# Fitting a minibinder to NADH-quinone oxidoreductase subunit C

A lone tryptophan sits in a loop of this binding site, which also spans several strands and a helix. The target is NADH-quinone oxidoreductase subunit C from Bacteroidota, and its partner is a 71-residue minibinder.

Target sequence: MDNEALKQQITSWEPAAELVEEGSQFLNVIVTPDQLSALAEKLRNEEAMDFDYMFCLTCVDYPEHFMMVYHLRSMKHKHEMVLKARIDDKENPTVDTLCNIWRTAEYHEREVYDLFGIKFNNHPDLRRILLDEDWKGYPLRKDYVDPVNMISY

Starting binder: SSQLLRIIRYLARLILMGTDEVIEQKYETFVNLAQQFLEELKDASPEDKAEAKELYDKVVERYEKYLEENQ

Modelled complex:
């Protein structure tokens, strides 16, 4: 499926999704946290989509929100896209886990929790994976100030 | 220093496996942390510095390719 066909199908499933192609060769689809799980299920399970490979999961810290970023590929259809969830609540940033859809999300969600402090609802074991348990704060947040831990290494 | 290196490994993996958008979003942070690790950390082992240098070189090469492809 090309980007135009992806746009038409995704718009029919989630009319509120923001569809972006500027600055990227791949379709970017931005949803809210409450829209994320239902769209992700369709992207994985609908035969014409069959996005079976999530190869990048990360977070970007913008001034007014966090943005979850999921890079998806269908190995069968050889089409790719970027799924995004905008999290406006920076005090209690939360989205649903996608680990039941893409098994690799379990560990990568822990990485994002560890470094950015995003919580993943219904995650089976949400705890730090890169930093030690006694590490204070989330070092990839733009407002992070811990020069002792960063400098003394 | 092993914790900072774990963050550097994380960023390198994302940049080396990800799309151009990931490179755009993560490259500056990666370079800042890798340079801090290589230049400012007194107690990092030679082995850890060698790994960080290797990751730095791979990521820079990927970034240079990204720039060439987007000219």
């Amino acid at each position: 499926m090309d980007n135009e066909a992806l746009k038409q199908q995704i718009t029919s499933w989630e009319p509120a999704a923001e569809l972006v192609e500027e600055g990227s060769q791949f379709l970017n689809v931005i949803v809210t946290p409450d829209q994320l799980s239902a769209l992700a299920e369709k992207l994985r399970n609908e035969e014409a989509m069959d996005f079976d490979y999530m190869f990048c999961l990360t977070c970007v810290d913008y001034p007014e929100h966090f943005m979850m970023v999921y890079h998806l590929r269908s190995m069968k259809h050889k089409h790719e896209m970027v799924l995004k969830a905008r999290i406006d609540d920076k005090e209690n940033p939360t989205v649903d886990t996608l680990c039941n859809i893409w098994r690799t999300a379990e560990y990568h969600e822990r990485e994002v929790y560890d470094l950015f402090g995003i919580k993943f609802n219904n995650h089976p074991d949400l705890r730090r994976i890169l930093l030690d348990e006694d590490w204070k704060g989330y070092p990839l947040r733009k407002d992070y100030v811990d020069p002792v831990n960063m400098i003394s290494y | 220093s092993s914790q900072l290196l774990r963050i550097i490994r994380y960023l390198a993996r994302l940049i080396l496996m990800g799309t151009d958008e990931v490179i755009e979003q993560k490259y500056e942070t990666f370079v800042n942390l890798a340079q801090q690790f290589l230049e400012e950390l007194k107690d990092a082992s030679p082995e850890d510095k060698a790994e960080a240098k290797e990751l730095y070189d791979k990521v820079v090469e990927r970034y240079e390719k990204y720039l060439e492809e987007n000219q």

However believable they look, the structures and binding effects here are computed, not measured. Each step mutates the baseline, the best design so far. Mutated residues always belong to the binder, and the residues they touch to the target.

## Helix 1 and the nonpolar patch

Ile7 rests against the target's Leu115, Leu131 and Pro139, and Leu14 against Thr58. What do Ile7→Val and Leu14→Phe do?

Prediction: The design ranks far lower. Val7 touches only Leu140, while Phe14 adds Cys56. The shorter valine may underfill its patch, or the ring may be too bulky.

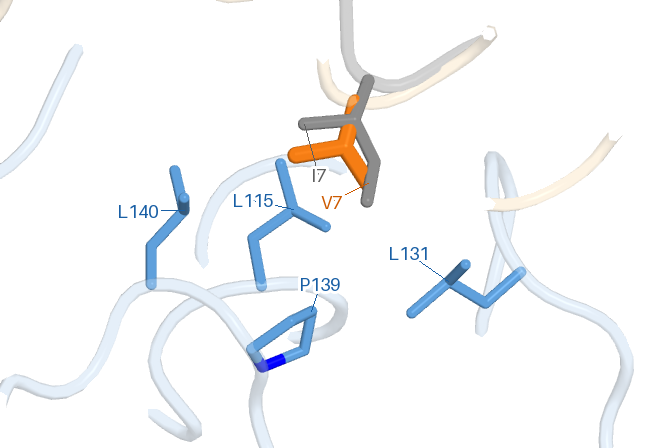
Ile7→Val (old side chain gray, new orange) with target Leu115, Leu131, Pro139 and Leu140 (blue). In every panel, a dashed line is a polar contact in that particular model; the description keeps to bonds found in a majority of the models.

## The connecting loop and helix 2

Loop residue Thr19 touches Phe26 and His71; on helix 2, Gln25 touches Val60 and Glu40 has no steady partner. How do Thr19→Ser, Gln25→Glu and Glu40→Lys fare?

Prediction: Binding is more likely, by the model, and this becomes the baseline. Ser19 hydrogen-bonds to His71 through both backbone and side chain, a plausible contribution, though no mutation is tested alone.

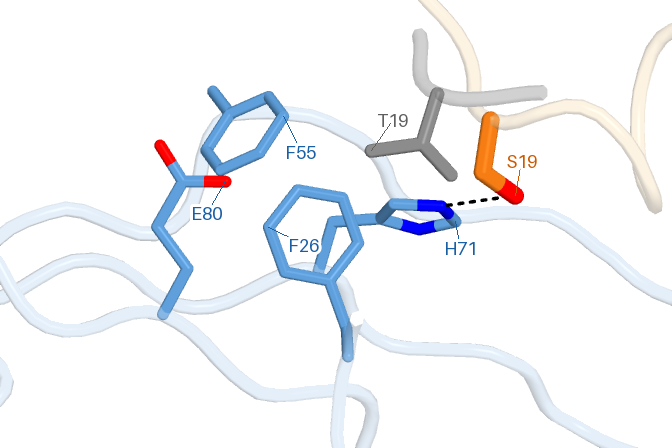
Thr19→Ser near target Phe26, Phe55 and His71.

Neither Ile23 nor Phe37 steadily touches the target. What about Ile23→Leu with Phe37→Tyr?

Prediction: The pair ranks higher and is kept. Neither new residue makes steady contact, so the cause is unclear, although binder Asp20 gains a backbone hydrogen bond to target Gln25.

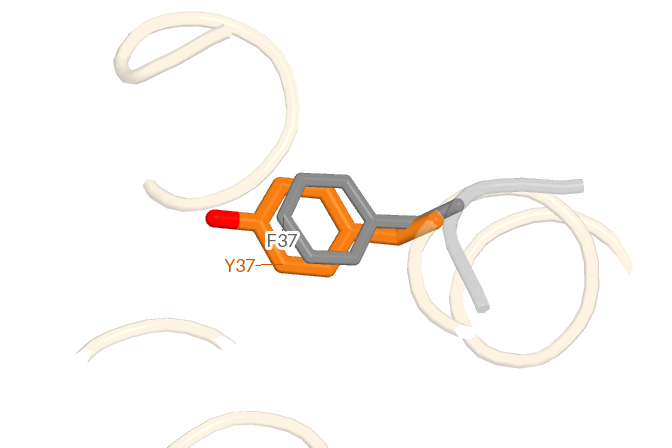
Phe37→Tyr, with no target residue close enough to draw.

## The tryptophan loop and the strands

On helix 1, Leu4 touches Ile151 and Leu14 touches Thr58. What follows from Leu4→Tyr and Leu14→Ile?

Prediction: This design ranks higher and takes over as baseline. Tyr4 spans Trp135, Asp146, Val148, Met150 and Ile151, hydrogen-bonding to Asp146, while Ile14 adds Cys56. A ring with a polar tip seems suited to this mixed surface, though either mutation could contribute.

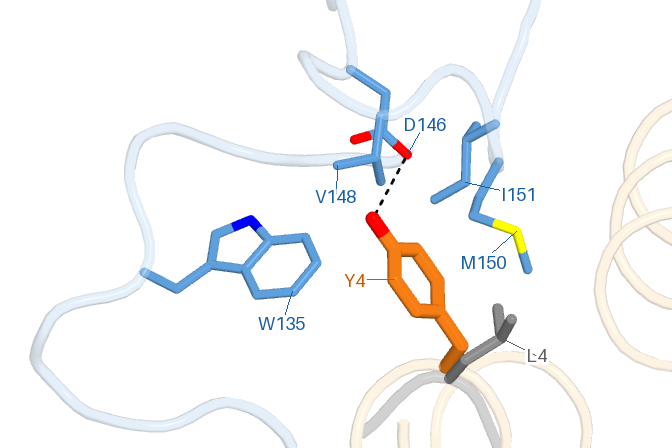
Leu4→Tyr among target Trp135, Asp146, Val148, Met150 and Ile151.

Met17, on helix 1, lies against Phe55, and Glu25 against Val60 and Tyr62. Do Met17→Leu and Glu25→Asp matter?

Prediction: The ranking hardly moves, and the baseline stays. Leu17 switches to Cys56, and Asp25 trades Tyr62 for a salt bridge with Lys142. Gains and losses may cancel.

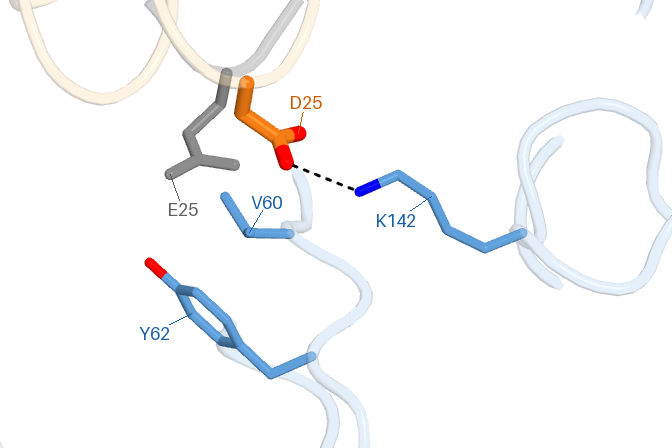
Glu25→Asp beside target Val60, Tyr62 and Lys142.

Gln3, on helix 1, touches Leu131 and Trp135 and hydrogen-bonds to Asp132's backbone; Gln36, on helix 2, touches Met150. What comes of Gln3→Pro and Gln36→Lys?

Prediction: The design is about as likely to bind, by the model, and is not kept. Pro3 retains only Trp135, perhaps offset by a new hydrogen bond from Lys36 to Ser152.

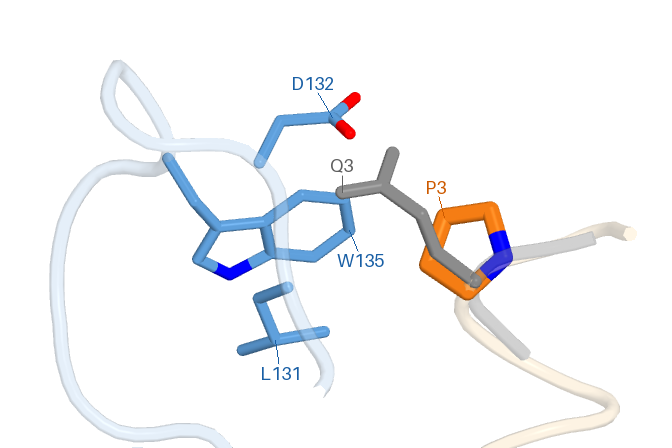
Gln3→Pro with target Leu131, Asp132 and Trp135.

## Charge and packing along the helices

On helix 1, Arg6 holds Leu130 by packing and a backbone hydrogen bond and pairs with Asp132; Arg13 pairs with Glu111. How do Arg6→Val and Arg13→Tyr compare?

Prediction: They rank lower. Val6 still touches Leu130, and Tyr13 only grazes Phe55 and His108. Losing one or both salt bridges is the likely cost.

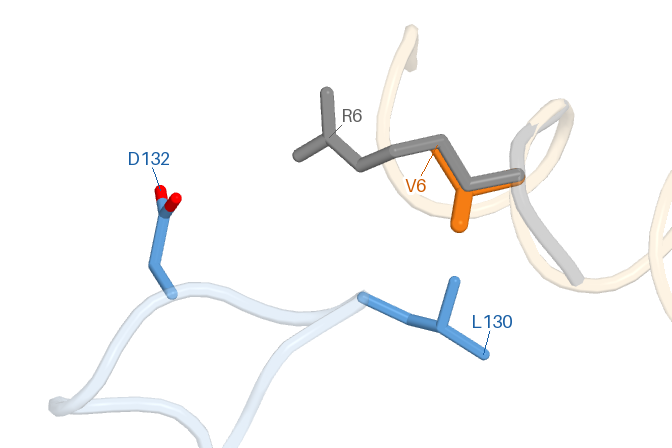
Arg6→Val beside target Leu130 and Asp132.

Leu11, on helix 1, meets Leu140, while Val22, on helix 2, brushes Thr58 and His71. What do Leu11→Ile and Val22→Met change?

Prediction: The ranking is about level, so the baseline stands. Ile11 keeps Leu140 and Met22 reaches Val60 and Val69, but this packing brings no evident benefit.

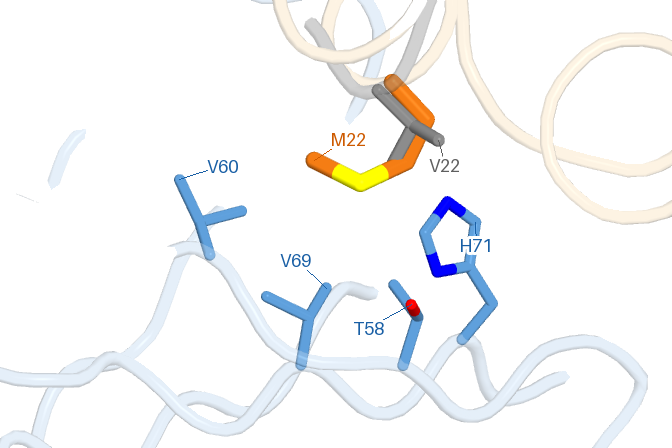
Val22→Met among target Thr58, Val60, Val69 and His71.

## Around target His71

In the loop, Gly18 grazes Cys56 and His71, and Ser19 meets Phe26 and bonds to His71; farther along, Gln36 touches Met150. What happens with Gly18→Thr, Ser19→His and Gln36→His?

Prediction: Binding is much less likely, by the model. Thr18 touches His71, but neither new histidine finds a steady partner, and the binder shifts. The loop may lack room for larger residues.

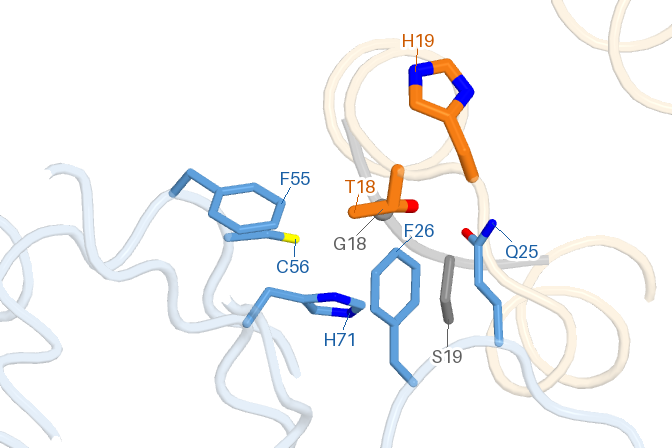
Ser19→His and Gly18→Thr near target Phe26, Cys56 and His71.

Gly18 skims the strands, while on helix 2 Lys26 hydrogen-bonds to Cys59's backbone and Leu33 covers Met150 and Ile151. Where do Gly18→Leu, Lys26→Gln and Leu33→Gln land?

Prediction: They rank lower than the baseline. The binder moves, with Gln26 on Val60, Gln33 bonding to Leu140's backbone and Leu18 making only glancing contact. Helix 2 may have lost useful anchors.

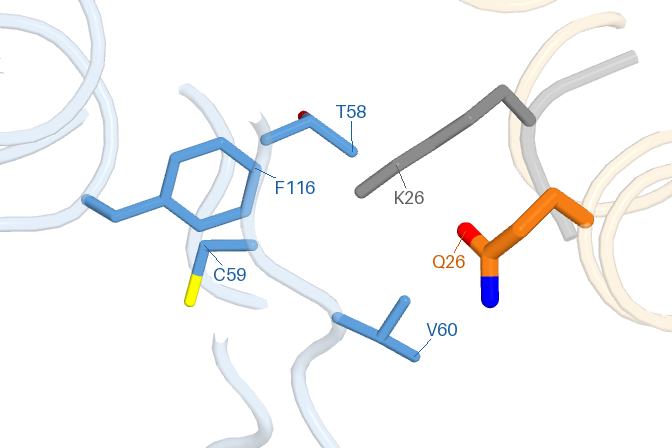
Lys26→Gln beside target Thr58, Cys59, Val60 and Phe116.

## The binder's tyrosines

Tyr10, on helix 1, hydrogen-bonds to Thr58 amid Glu111, Leu115, Leu130 and Leu140; Tyr37 now touches Met150. What is the effect of Tyr10→Arg and Tyr37→Leu?

Prediction: The design ranks far lower, and the model cannot place it reliably. There are no contacts to interpret, but burying a charge among leucines is plausibly costly.

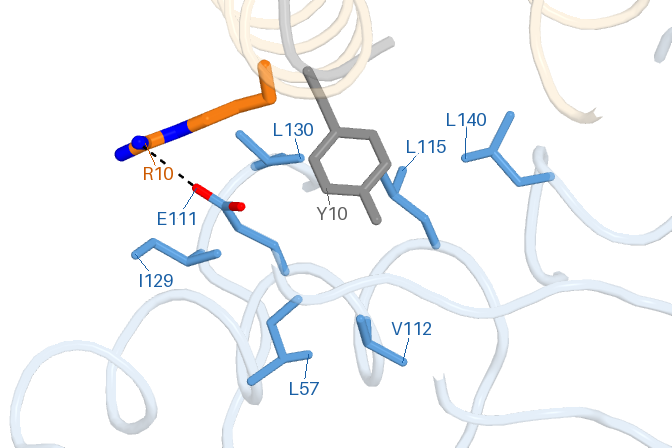
Tyr10→Arg with target Glu111, Leu115, Leu130 and Leu140.

Tyr4 lies between Trp135 and Ile151, Gly18 near His71, and Tyr37 on Met150. How about Tyr4→Pro, Gly18→Ile and Tyr37→Glu?

Prediction: By the model, this binder is far less likely to bind. Pro4 loses steady contact, Ile18 merely brushes the strands, and Glu37 sits near Asp146. Lost packing, helix strain and charge repulsion could all contribute.

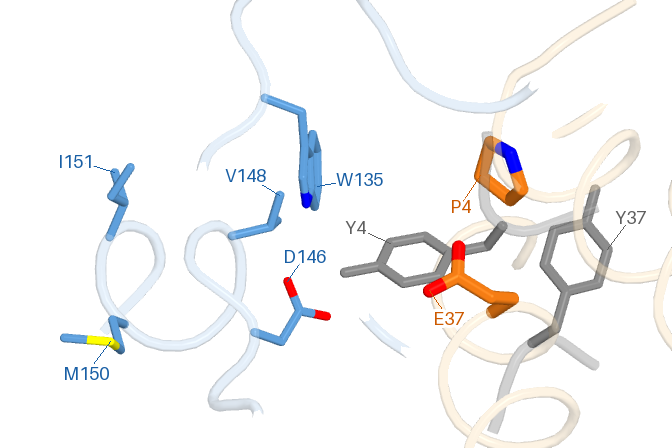
Tyr4→Pro and Tyr37→Glu near target Trp135, Asp146 and Met150.

## The target's charged residues and their neighbors

Arg6 holds Leu130 and Asp132, and Arg13 bridges to Glu111. What do Arg6→Tyr and Arg13→Leu bring?

Prediction: The pair ranks lower. Tyr6 keeps only the packing against Leu130, and Leu13 has no steady partner, again suggesting a cost to lost charge pairing.

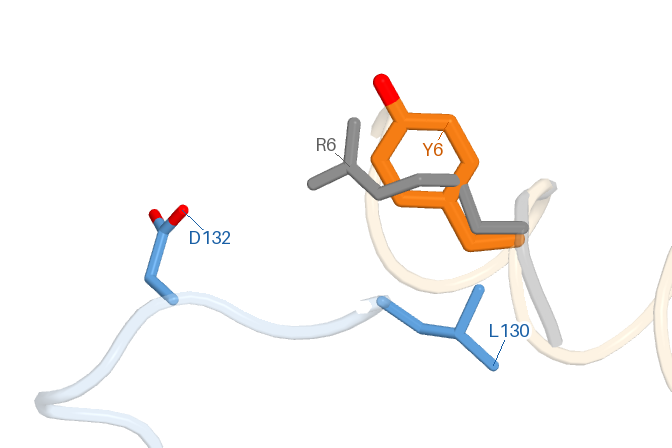
Arg6→Tyr beside target Leu130 and Asp132.

Tyr4 hydrogen-bonds to Asp146 within its broad patch, and Ser19 to His71. How do Tyr4→Gln and Ser19→Thr perform?

Prediction: Binding becomes less likely, by the model. Gln4 reaches only Met150, and Thr19 touches His71 without hydrogen bonds. Either loss could be responsible.

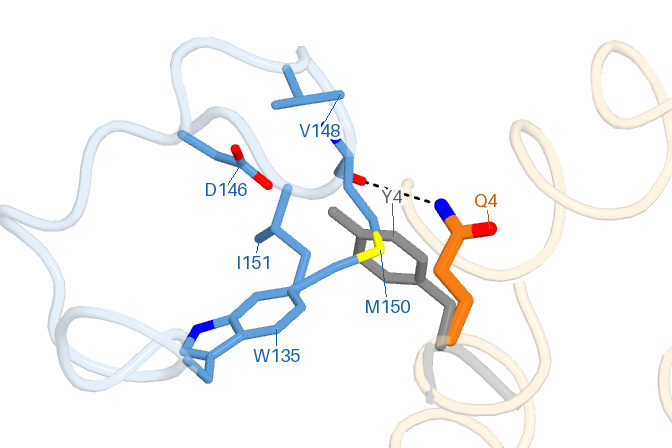
Tyr4→Gln with target Trp135, Asp146 and Met150.

With Arg6 on Leu130 and Asp132, and Glu25 on Val60 and Tyr62, what results from Arg6→Phe and Glu25→Asp?

Prediction: The design ranks about the same, leaving the baseline in place. Phe6 retains only Leu130, and Asp25 again pairs with Lys142. Unless that bridge compensates, Arg6 looks replaceable, pointing to Arg13 in the steps that remove both arginines.

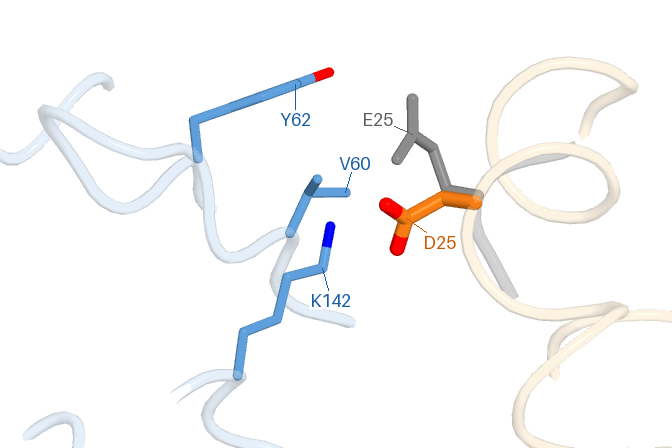
Glu25→Asp near target Val60, Tyr62 and Lys142.

Tyr4 covers the Trp135 patch, Lys26 bonds to Cys59, and Thr29, on helix 2, touches Tyr153. What do Tyr4→Ala, Lys26→Pro and Thr29→Glu do?

Prediction: The result ranks far lower. The binder shifts, Ala4 has no steady contact, Pro26 touches Val60, and Glu29 pairs with Lys142. That bridge probably cannot offset a missing ring and a proline within a helix.

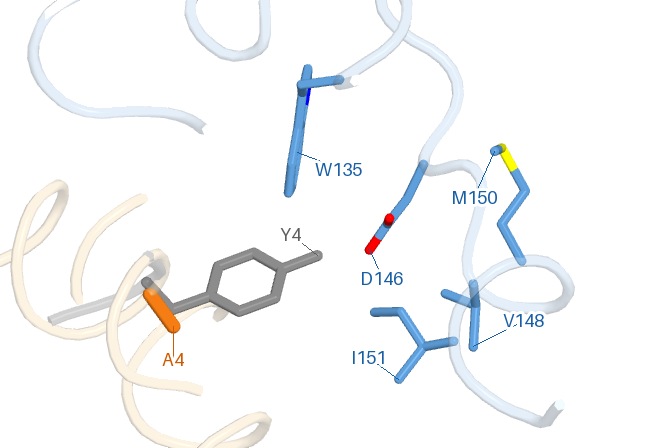
Tyr4→Ala among target Trp135, Asp146, Met150 and Ile151.

## The whole interface

The best design comes from the fourth step and carries Leu4→Tyr, Leu14→Ile, Thr19→Ser, Ile23→Leu, Gln25→Glu, Phe37→Tyr and Glu40→Lys. It ranks far higher than the start, with a confidently predicted interface.

Final binder: SSQYLRIIRYLARIILMGSDEVLEEKYETFVNLAQQYLEKLKDASPEDKAEAKELYDKVVERYEKYLEENQ

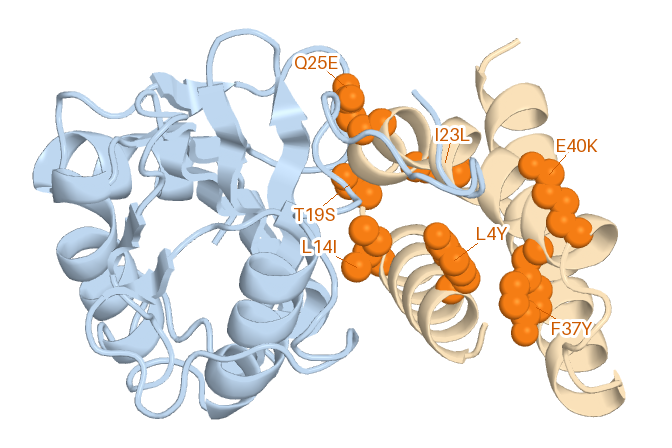
The final complex, with the target pale blue, the binder pale orange and mutated side chains as orange spheres.

Because the mutations come in groups, each position's role is an inference. On binder helix 1, the predictions favor tyrosines at 4 and 10 that both pack and hydrogen-bond, isoleucines at 7 and 14, and a positive charge at 13 facing target Glu111. They favor a small Gly18 and Ser19 beside target His71. On helix 2, they favor Lys26 reaching the target's backbone, with nonpolar Leu33 and aromatic Tyr37 over target Met150.

Binder positions 3, 6, 11, 17, 22 and 25 appear more tolerant. The predictions discourage shrinking position 4, charging position 10, enlarging the loop residues, putting proline within helix 2, and placing an acid beside target Asp146.